# Editing a nanobody against an OmpH family outer membrane protein from Bacteroidota

Target sequence: MQRTLATLTFCAAALFATAQSREIKVVDTDAMRVSATKHTELVHKTVTLDADQRAKVQEVYMNYERQLDGLNQRFEIGGLSKEEREAEMAPQWASLERMVDEQLATILNPEQLGKWQEARR

Starting nanobody, numbered sequentially along the chain: QVQLVESGGGLVQAGGSLRLSCAASGRTFVVYNMGWFRQAPGKERESVAAINLIRDTTHYADSVKGRFTISRDNSKNTVYLQMNSLKPEDTAVYYCAASKSLGYFGAEGYDYWGQGTQVTVSS

The predicted pose of the binder on its target:
Amino acid sequence: MQRTLATLTFCAAALFATAQSREIKVVDTDAMRVSATKHTELVHKTVTLDADQRAKVQEVYMNYERQLDGLNQRFEIGGLSKEEREAEMAPQWASLERMVDEQLATILNPEQLGKWQEARR
Amino acid sequence: QVQLVESGGGLVQAGGSLRLSCAASGRTFVVYNMGWFRQAPGKERESVAAINLIRDTTHYADSVKGRFTISRDNSKNTVYLQMNSLKPEDTAVYYCAASKSLGYFGAEGYDYWGQGTQVTVSS
């Protein structure tokens, strides 16, 4: 019993430690910065941002990339298939999109927001 | 309105290759994902391949992995599906689709659809 319990505890501890060592940690990467920059360039091309707006929009998309990475890491740990993950995570992805839209609406003036919404329509 | 126009379909022998193209036209628009779907007679439409236009990441149905390749040109106006080692079961109408969603790739998340192009693979 003691040897069997220690073996199960070791295996459980190893699995738990592996799960804990793979727990969500989001660190900014060059890929995320490239993606955020491409998103920002698309907004700029569509509505023409000033320098202050450009910096704020860049940060909106950096935050989006961090949250998306966190969501994706969570589902890799969970072992769901890609299709199951997409279905289970769809509302969370929609929530992130809504957050981006709301943050852009606080940065863009009414004319810019109208152009952005038209391009997205 | 955005319009997607597929081309490159046709009749081909099993083992052959085809390259489908999808050109986006119309007013300026912002989409994040483009993909190919197919529908065989009597079957539901199914996802074949998709590409994220910001990250250039790709996704494939298991039934086509290693045989089909999705790509795009640098202008982002055209998406391609290179189909190699074609089998009779690949016979279907192939549809191009585009999505406004940042992260959603399911069929229900595609907002624009082309008219479809027929691919027929004879044995």

All structures and binding outcomes here are predictions from computer models, not measurements.

## Round 1: Val30Pro

What's the verdict on Val30Pro in the nanobody's CDR1? Very unfavourable: predicted binding is far weaker than for the parent, the best design so far.

Val30 rests against the target's Leu42, Trp116 and Arg120 and makes a backbone hydrogen bond with Ala119. The proline variant cannot be placed reliably, perhaps because the ring forces this loop into an unsuitable shape. Valine stays.

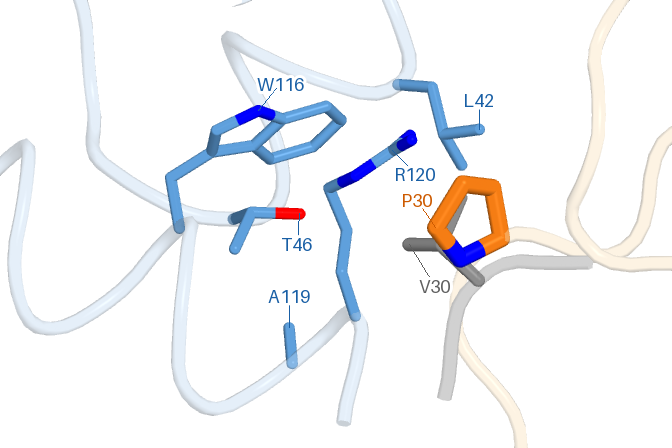
Val30Pro near the target's Leu42, Trp116, Ala119 and Arg120, with the old side chain gray, the new one orange and target residues blue. Only one of the repeated predictions is pictured each time, with dashes for its possible hydrogen bonds; a bond that most other predictions lack is treated as absent in the text.

## Round 2: Ile54Leu

Does Ile54Leu in CDR2 make the nanobody a less effective binder? Yes, it is predicted to be far less effective.

Ile54 lies against the target's Ser35, Lys38 and His39, and its backbone hydrogen-bonds to Lys38. With leucine, no dependable binding arrangement emerges. Both side chains are hydrophobic and equal in size, so isoleucine's branch close to the backbone probably matters. The edit is dropped.

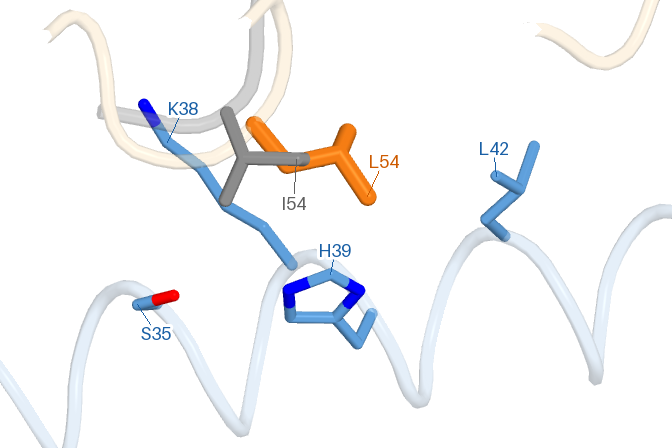
Ile54Leu beside the target's Ser35, Lys38 and His39.

## Round 3: Tyr104Arg and Tyr112Arg

Do Tyr104Arg and Tyr112Arg, both in CDR3, raise, lower or preserve binding? They roughly preserve it in the model.

Either side chain at 104 only grazes the target's Trp93, and either at 112 hydrogen-bonds to the backbone of its Arg121. The nanobody's Arg27 loses a hydrogen bond to the target's Glu118 backbone. Neither tyrosine ring seems essential, but the parent is kept.

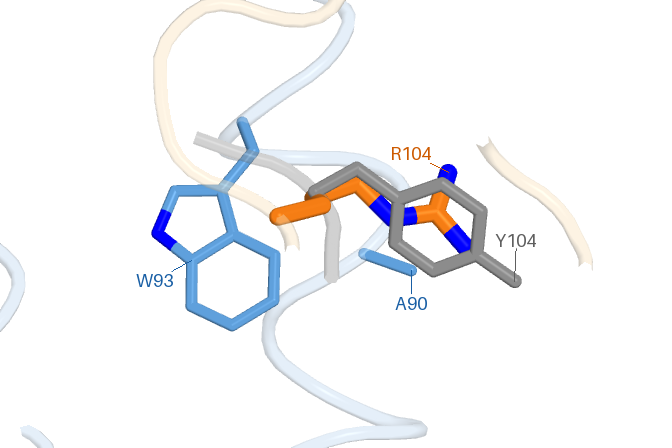
Tyr104Arg near the target's Ala90 and Trp93.

## Round 4: Ser101Ile

What outcome is expected for Ser101Ile in CDR3? Binding is likely to be severely impaired relative to the parent.

Ser101 makes slight contact with the target's Glu97, while the isoleucine variant has no trustworthy placement. A branched, greasy side chain may be a poor neighbour for that carboxylate. Serine remains.

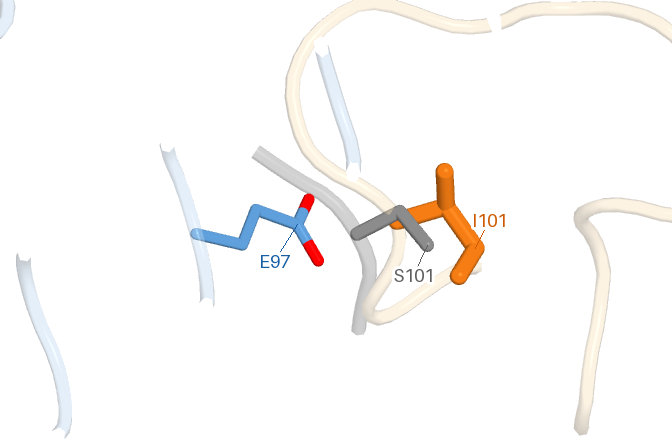
Ser101Ile near the target's Glu97, with the variant laid onto the earlier design's pose.

## Round 5: Gly103Arg

What's the verdict on Gly103Arg in CDR3? Favourable: predicted binding improves.

Glycine offers a backbone hydrogen bond to the target's Glu97. Arginine gives that up and leans on the target's Trp93, while the nanobody's Arg27 gains contact with the target's Arg121. Arginine's long chain and flat tip suit an aromatic surface, which plausibly explains the gain. This design becomes the parent.

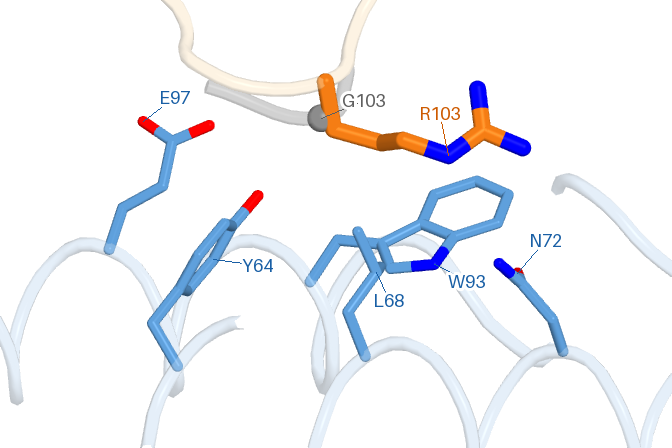
Gly103Arg with the target's Trp93 and Glu97.

## Round 6: Val30Leu and Ser101Arg

Do Val30Leu and Ser101Arg make the nanobody less effective? No, together they are predicted to make it more effective.

Leu30 keeps valine's contacts with the target's Leu42, Trp116 and Arg120, and trades backbone hydrogen bonds to Ala119 and Arg120 for packing against Ala119. Ser101 had come to hydrogen-bond with the target's Glu97, which Arg101 only brushes. The nanobody's Lys100 gains a hydrogen bond to the target's Arg121 backbone, while its Arg27 leaves Arg121 and its Asp56 loses a salt bridge to Lys38.

Fuller hydrophobic packing and a positive charge near Glu97 could each help, but their effects cannot be separated. Both edits carry forward.

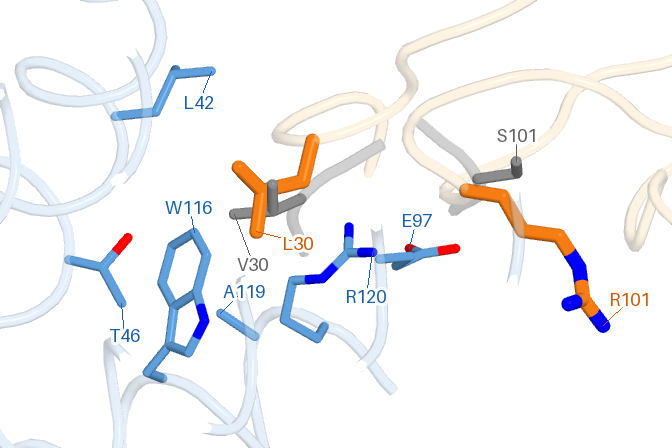
Val30Leu and Ser101Arg with the target's Leu42, Glu97, Trp116, Ala119 and Arg120.

## Round 7: Tyr32Pro and Arg103Glu

Do Tyr32Pro in CDR1 and Arg103Glu raise, lower or preserve binding? They lower predicted binding sharply.

In the parent, Tyr32 sits against the target's His39 and Leu42, and Arg103 against its Trp93. The variant finds no convincing position. Proline removes an aromatic ring and constrains the loop, while glutamate brings negative charge toward the target's Glu97. Either could be responsible, and neither is kept.

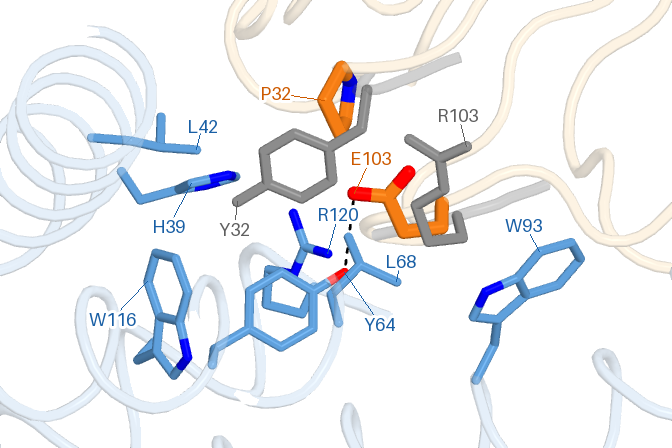
Tyr32Pro and Arg103Glu with the target's His39, Leu42 and Trp93.

## Round 8: Ile54Leu and Tyr112His

What outcome is expected for Ile54Leu with Tyr112His? Binding is likely to be far weaker than the parent's.

Ile54 still meets the target's Ser35, Lys38 and His39, whereas Tyr112 now only skims its Arg121. The variant's placement is too uncertain to read contacts from. Ile54Leu alone was very damaging earlier, so this says little about histidine. Both edits are dropped.

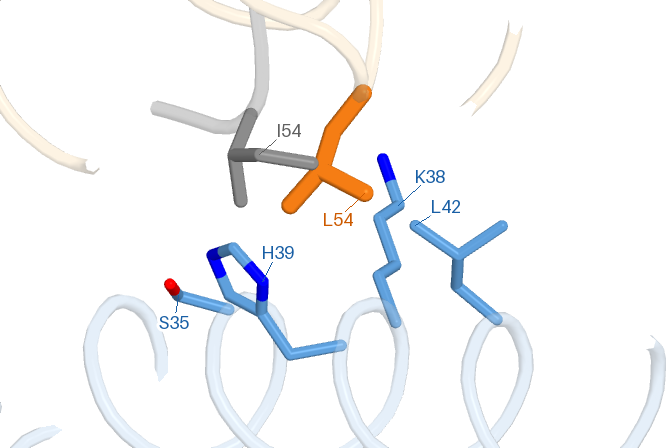
Ile54Leu with the target's Ser35, Lys38, His39 and Leu42.

## Round 9: Arg55Asp

What's the verdict on Arg55Asp in CDR2? Unfavourable, with weaker predicted binding.

Arg55 touches the target's Ser35 and forms a salt bridge with its Glu65. Aspartate, short and negatively charged, holds no lasting contact. The nanobody's Leu30 also slips off the target's Leu42 and Trp116, though it gains a backbone hydrogen bond to Arg120. The lost salt bridge probably contributes, and arginine stays.

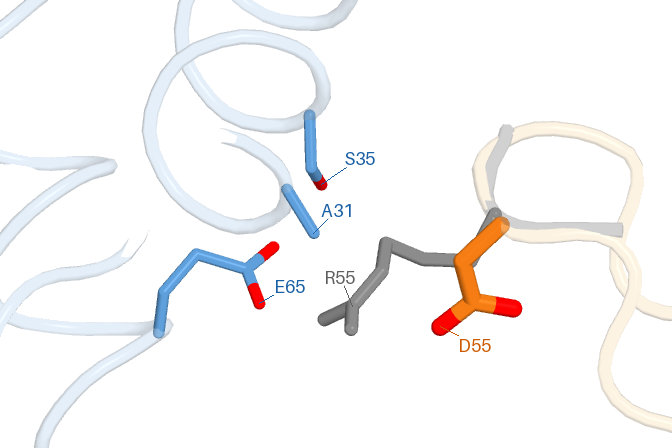
Arg55Asp near the target's Ser35 and Glu65.

## Round 10: Phe29Glu

Does Phe29Glu in CDR1 make the nanobody less effective? No, the model rates it more effective.

Phe29 lies against the target's Leu42 and Lys45, while glutamate only just reaches Leu42. The nanobody's Lys100 and Tyr112 gain hydrogen bonds to the target backbone at Ala119 and Arg121 respectively, although its framework Lys65 approaches the target's like-charged Lys82. Glutamate's own contacts do not explain the gain; neighbouring residues may simply settle better. The edit joins the parent.

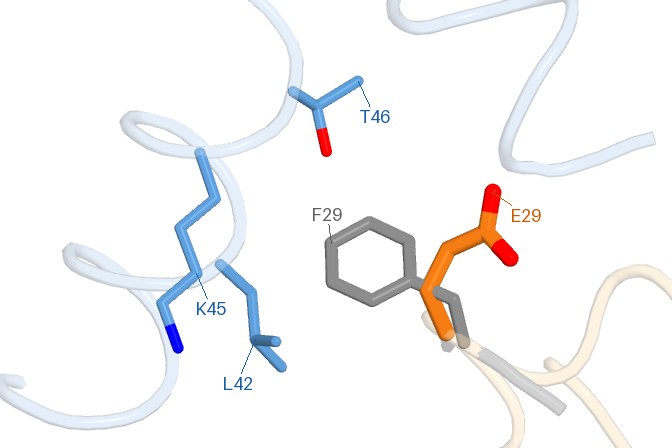
Phe29Glu beside the target's Leu42 and Lys45.

## Round 11: Arg101Glu

Does Arg101Glu raise, lower or preserve binding? It lowers it greatly in the prediction.

In this parent, Arg101 forms a salt bridge with the target's Glu97. With glutamate, the complex cannot be modelled with confidence. Replacing attraction with repulsion between carboxylates is the likely cause, so arginine is retained.

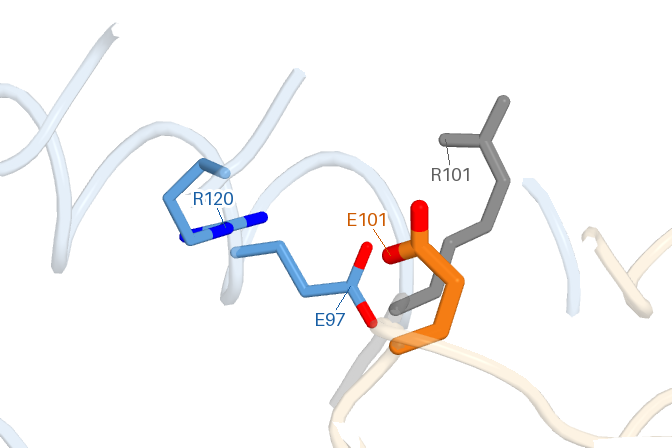
Arg101Glu near the target's Glu97 and Arg120.

## Round 12: Leu102Val

What outcome is expected for Leu102Val in CDR3? Binding is likely to fall far below the parent's.

Leu102 nestles against the target's Tyr64, Glu97 and Val100, with a backbone hydrogen bond to Glu97. Valine keeps all of this except the Val100 contact. In CDR2, Arg55 also loses the target's Ser35, and His59 its contacts with Lys82 and Glu86. The shorter side chain seems to underfill the site and shift the wider interface. Leucine stays.

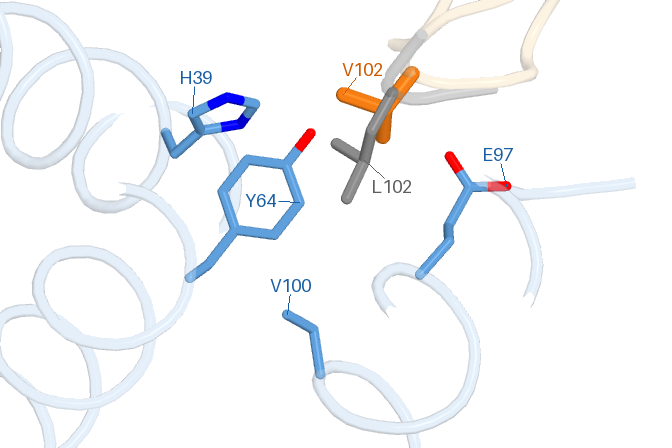
Leu102Val among the target's Tyr64, Glu97 and Val100.

## Round 13: Leu30Ile and Arg55Ala

What's the verdict on Leu30Ile with Arg55Ala? Strongly unfavourable, with much weaker predicted binding.

Ile30 keeps leucine's contacts with the target's Leu42, Trp116 and Ala119 and adds a backbone hydrogen bond to Ala119, but loses Arg120, which the nanobody's Tyr32 now touches. Ala55 gives up both the target's Ser35 and the Glu65 salt bridge. CDR3 also loses contacts with the target's Ala90, Val100 and Ala119. Removing Arg55 was costly before, but isoleucine may share the blame. The parent stands.

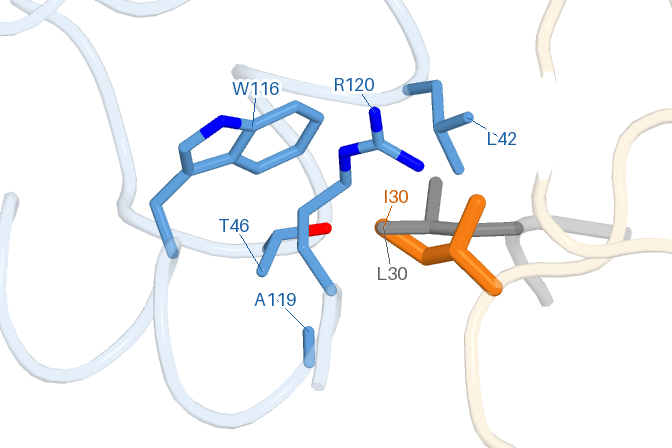
Leu30Ile with the target's Leu42, Trp116, Ala119 and Arg120.

## Round 14: Lys100Ala

Does Lys100Ala in CDR3 make the nanobody less effective? Yes, far less effective, according to the model.

Lys100 runs along the target's Arg120, hydrogen-bonds to it through its own backbone, and reaches the backbone of Ala119 and Arg121 with its side chain. Alanine makes only glancing contact with Glu97 and Arg120. The nanobody's Leu102 and His59 also lose hydrogen bonds, to the target's Glu97 and Glu86 respectively. Lysine's amine probably anchors the loop to carbonyls at the end of the target's last helix, so it is kept.

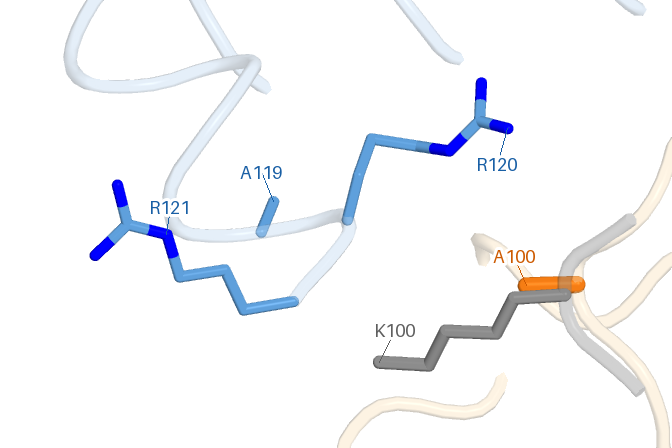
Lys100Ala beside the target's Ala119, Arg120 and Arg121.

## Round 15: Glu29Asp and Tyr104Pro

Do Glu29Asp and Tyr104Pro raise, lower or preserve binding? Together they raise predicted binding.

Asp29, like glutamate, scarcely meets the target's Leu42. Tyr104 had been resting on the target's Ala90, whereas proline only grazes Trp93. The nanobody's Phe105 takes over the Ala90 contact, and its Arg103 loses a contact with the target's Leu68. Proline may shape CDR3 so that Phe105 sits better, but neither edit is tested alone. Both enter the parent.

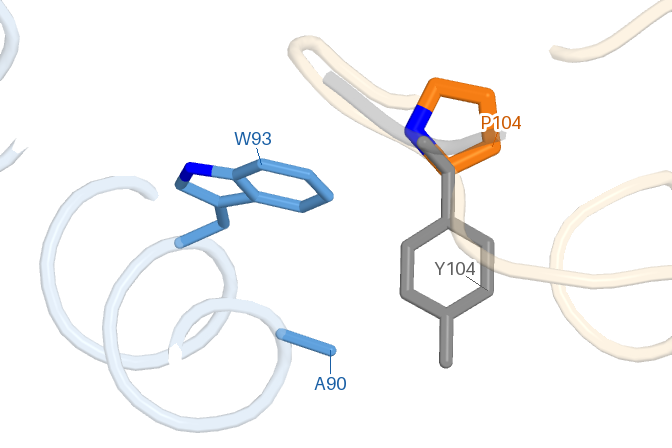
Tyr104Pro near the target's Ala90 and Trp93.

## Round 16: Asp29His and Arg101Lys

What outcome is expected for Asp29His with Arg101Lys? Binding is likely to be comparable to the parent's.

His29 exchanges aspartate's faint contact with the target's Leu42 for a hydrogen bond to Thr46. Arg101 lightly touches the target's Glu97 and Arg120 in this parent, and lysine stays near Glu97 with the same charge. Unless the effects cancel, position 29 need not be acidic and lysine can serve at 101. The parent is unchanged.

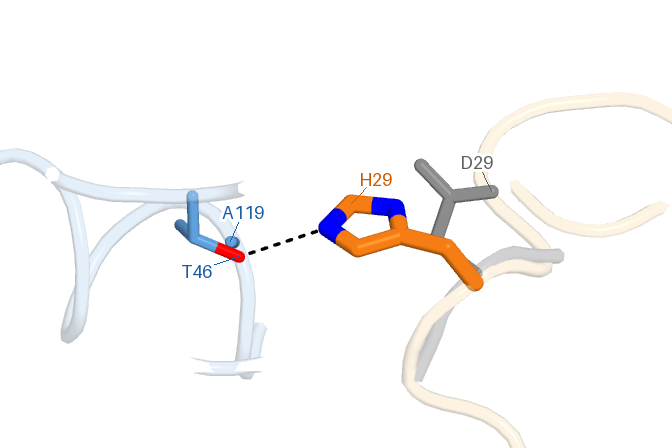
Asp29His near the target's Thr46 and Ala119.

## Round 17: Tyr32Phe

What's the verdict on Tyr32Phe? Neutral: predicted binding is about the same.

Tyr32 leans on the target's His39, and phenylalanine keeps that contact while adding Leu42. The ring appears sufficient without its hydroxyl. With no clear gain, tyrosine stays.

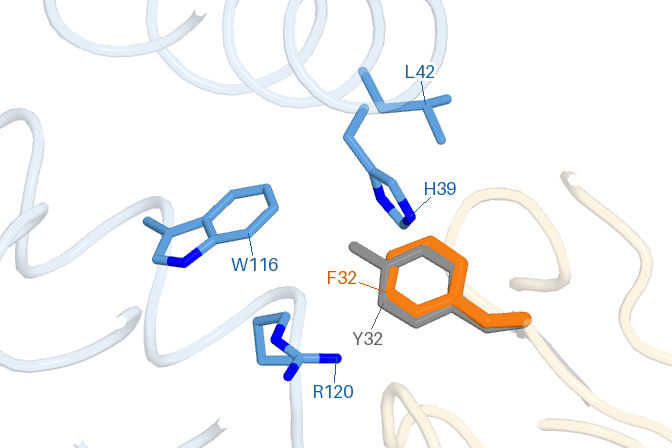
Tyr32Phe beside the target's His39 and Leu42.

## Round 18: Leu102Tyr

Does Leu102Tyr make the nanobody less effective? Yes, its predicted binding is weaker.

Tyrosine retains leucine's contacts with the target's Tyr64, Glu97 and Val100, reaches His39 and Arg120, and hydrogen-bonds to Tyr61. These added contacts do not explain the decline, though the larger ring may crowd the site. With valine also worse, leucine looks the best fit of those tried and is retained.

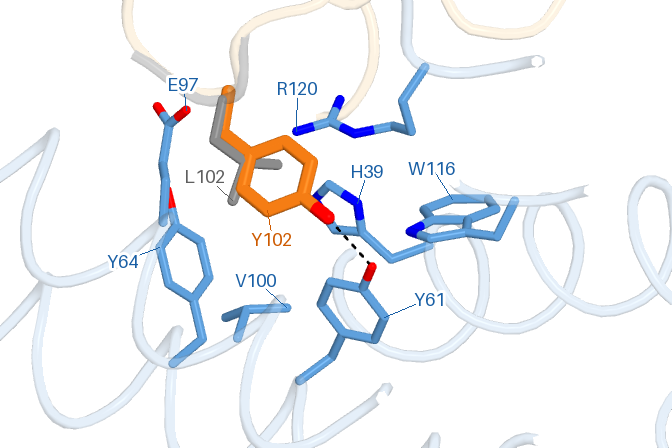
Leu102Tyr among the target's His39, Tyr61, Tyr64, Glu97, Val100 and Arg120.

## The resulting design

The best design comes from round 15 and carries Phe29Asp, Val30Leu, Ser101Arg, Gly103Arg and Tyr104Pro. Its interface is modelled with confidence, and it is predicted to bind far better than the starting nanobody.

Final sequence: QVQLVESGGGLVQAGGSLRLSCAASGRTDLVYNMGWFRQAPGKERESVAAINLIRDTTHYADSVKGRFTISRDNSKNTVYLQMNSLKPEDTAVYYCAASKRLRPFGAEGYDYWGQGTQVTVSS

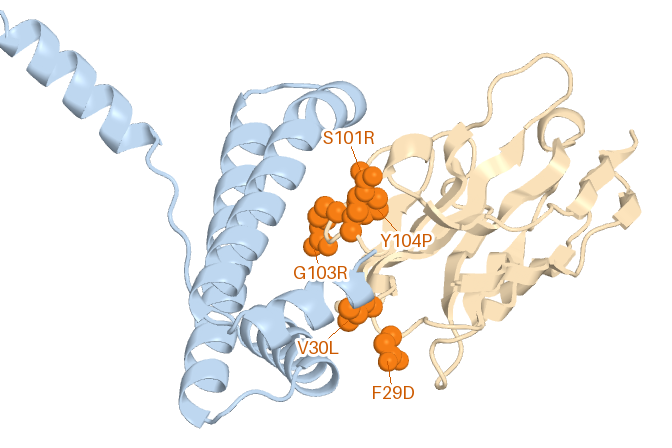
The whole final complex, with the target pale blue, the nanobody pale orange and side chains that differ from the start as orange spheres.

## What this target wants from a binder

Around the target's last helix, the predictions favour a hydrophobic side chain at nanobody position 30, with leucine in the best design, against Leu42, Trp116, Ala119 and Arg120. They also favour Lys100 bonding to the target backbone at Ala119 and Arg121. In CDR2, they favour Ile54 against the target's Ser35, Lys38 and His39, and Arg55 paired with its Glu65.

In CDR3, the preferred pattern is a positive residue at 101 near the target's Glu97, leucine at 102 against its Tyr64 and Val100, and arginine at 103 on its Trp93, with Phe105 covering its Ala90. Either tyrosine or phenylalanine serves at 32, beside the target's His39. Positions 29, 104 and 112 appear more tolerant, though glutamate outperforms phenylalanine at 29.

The predictions argue against proline at 30, leucine at 54, aspartate at 55, alanine at 100, isoleucine or glutamate at 101, and valine or tyrosine at 102. Tyr32Pro with Arg103Glu and Leu30Ile with Arg55Ala are disfavoured as pairs. Overall, they favour matching shape and charge at the anchoring positions over simply adding contacts.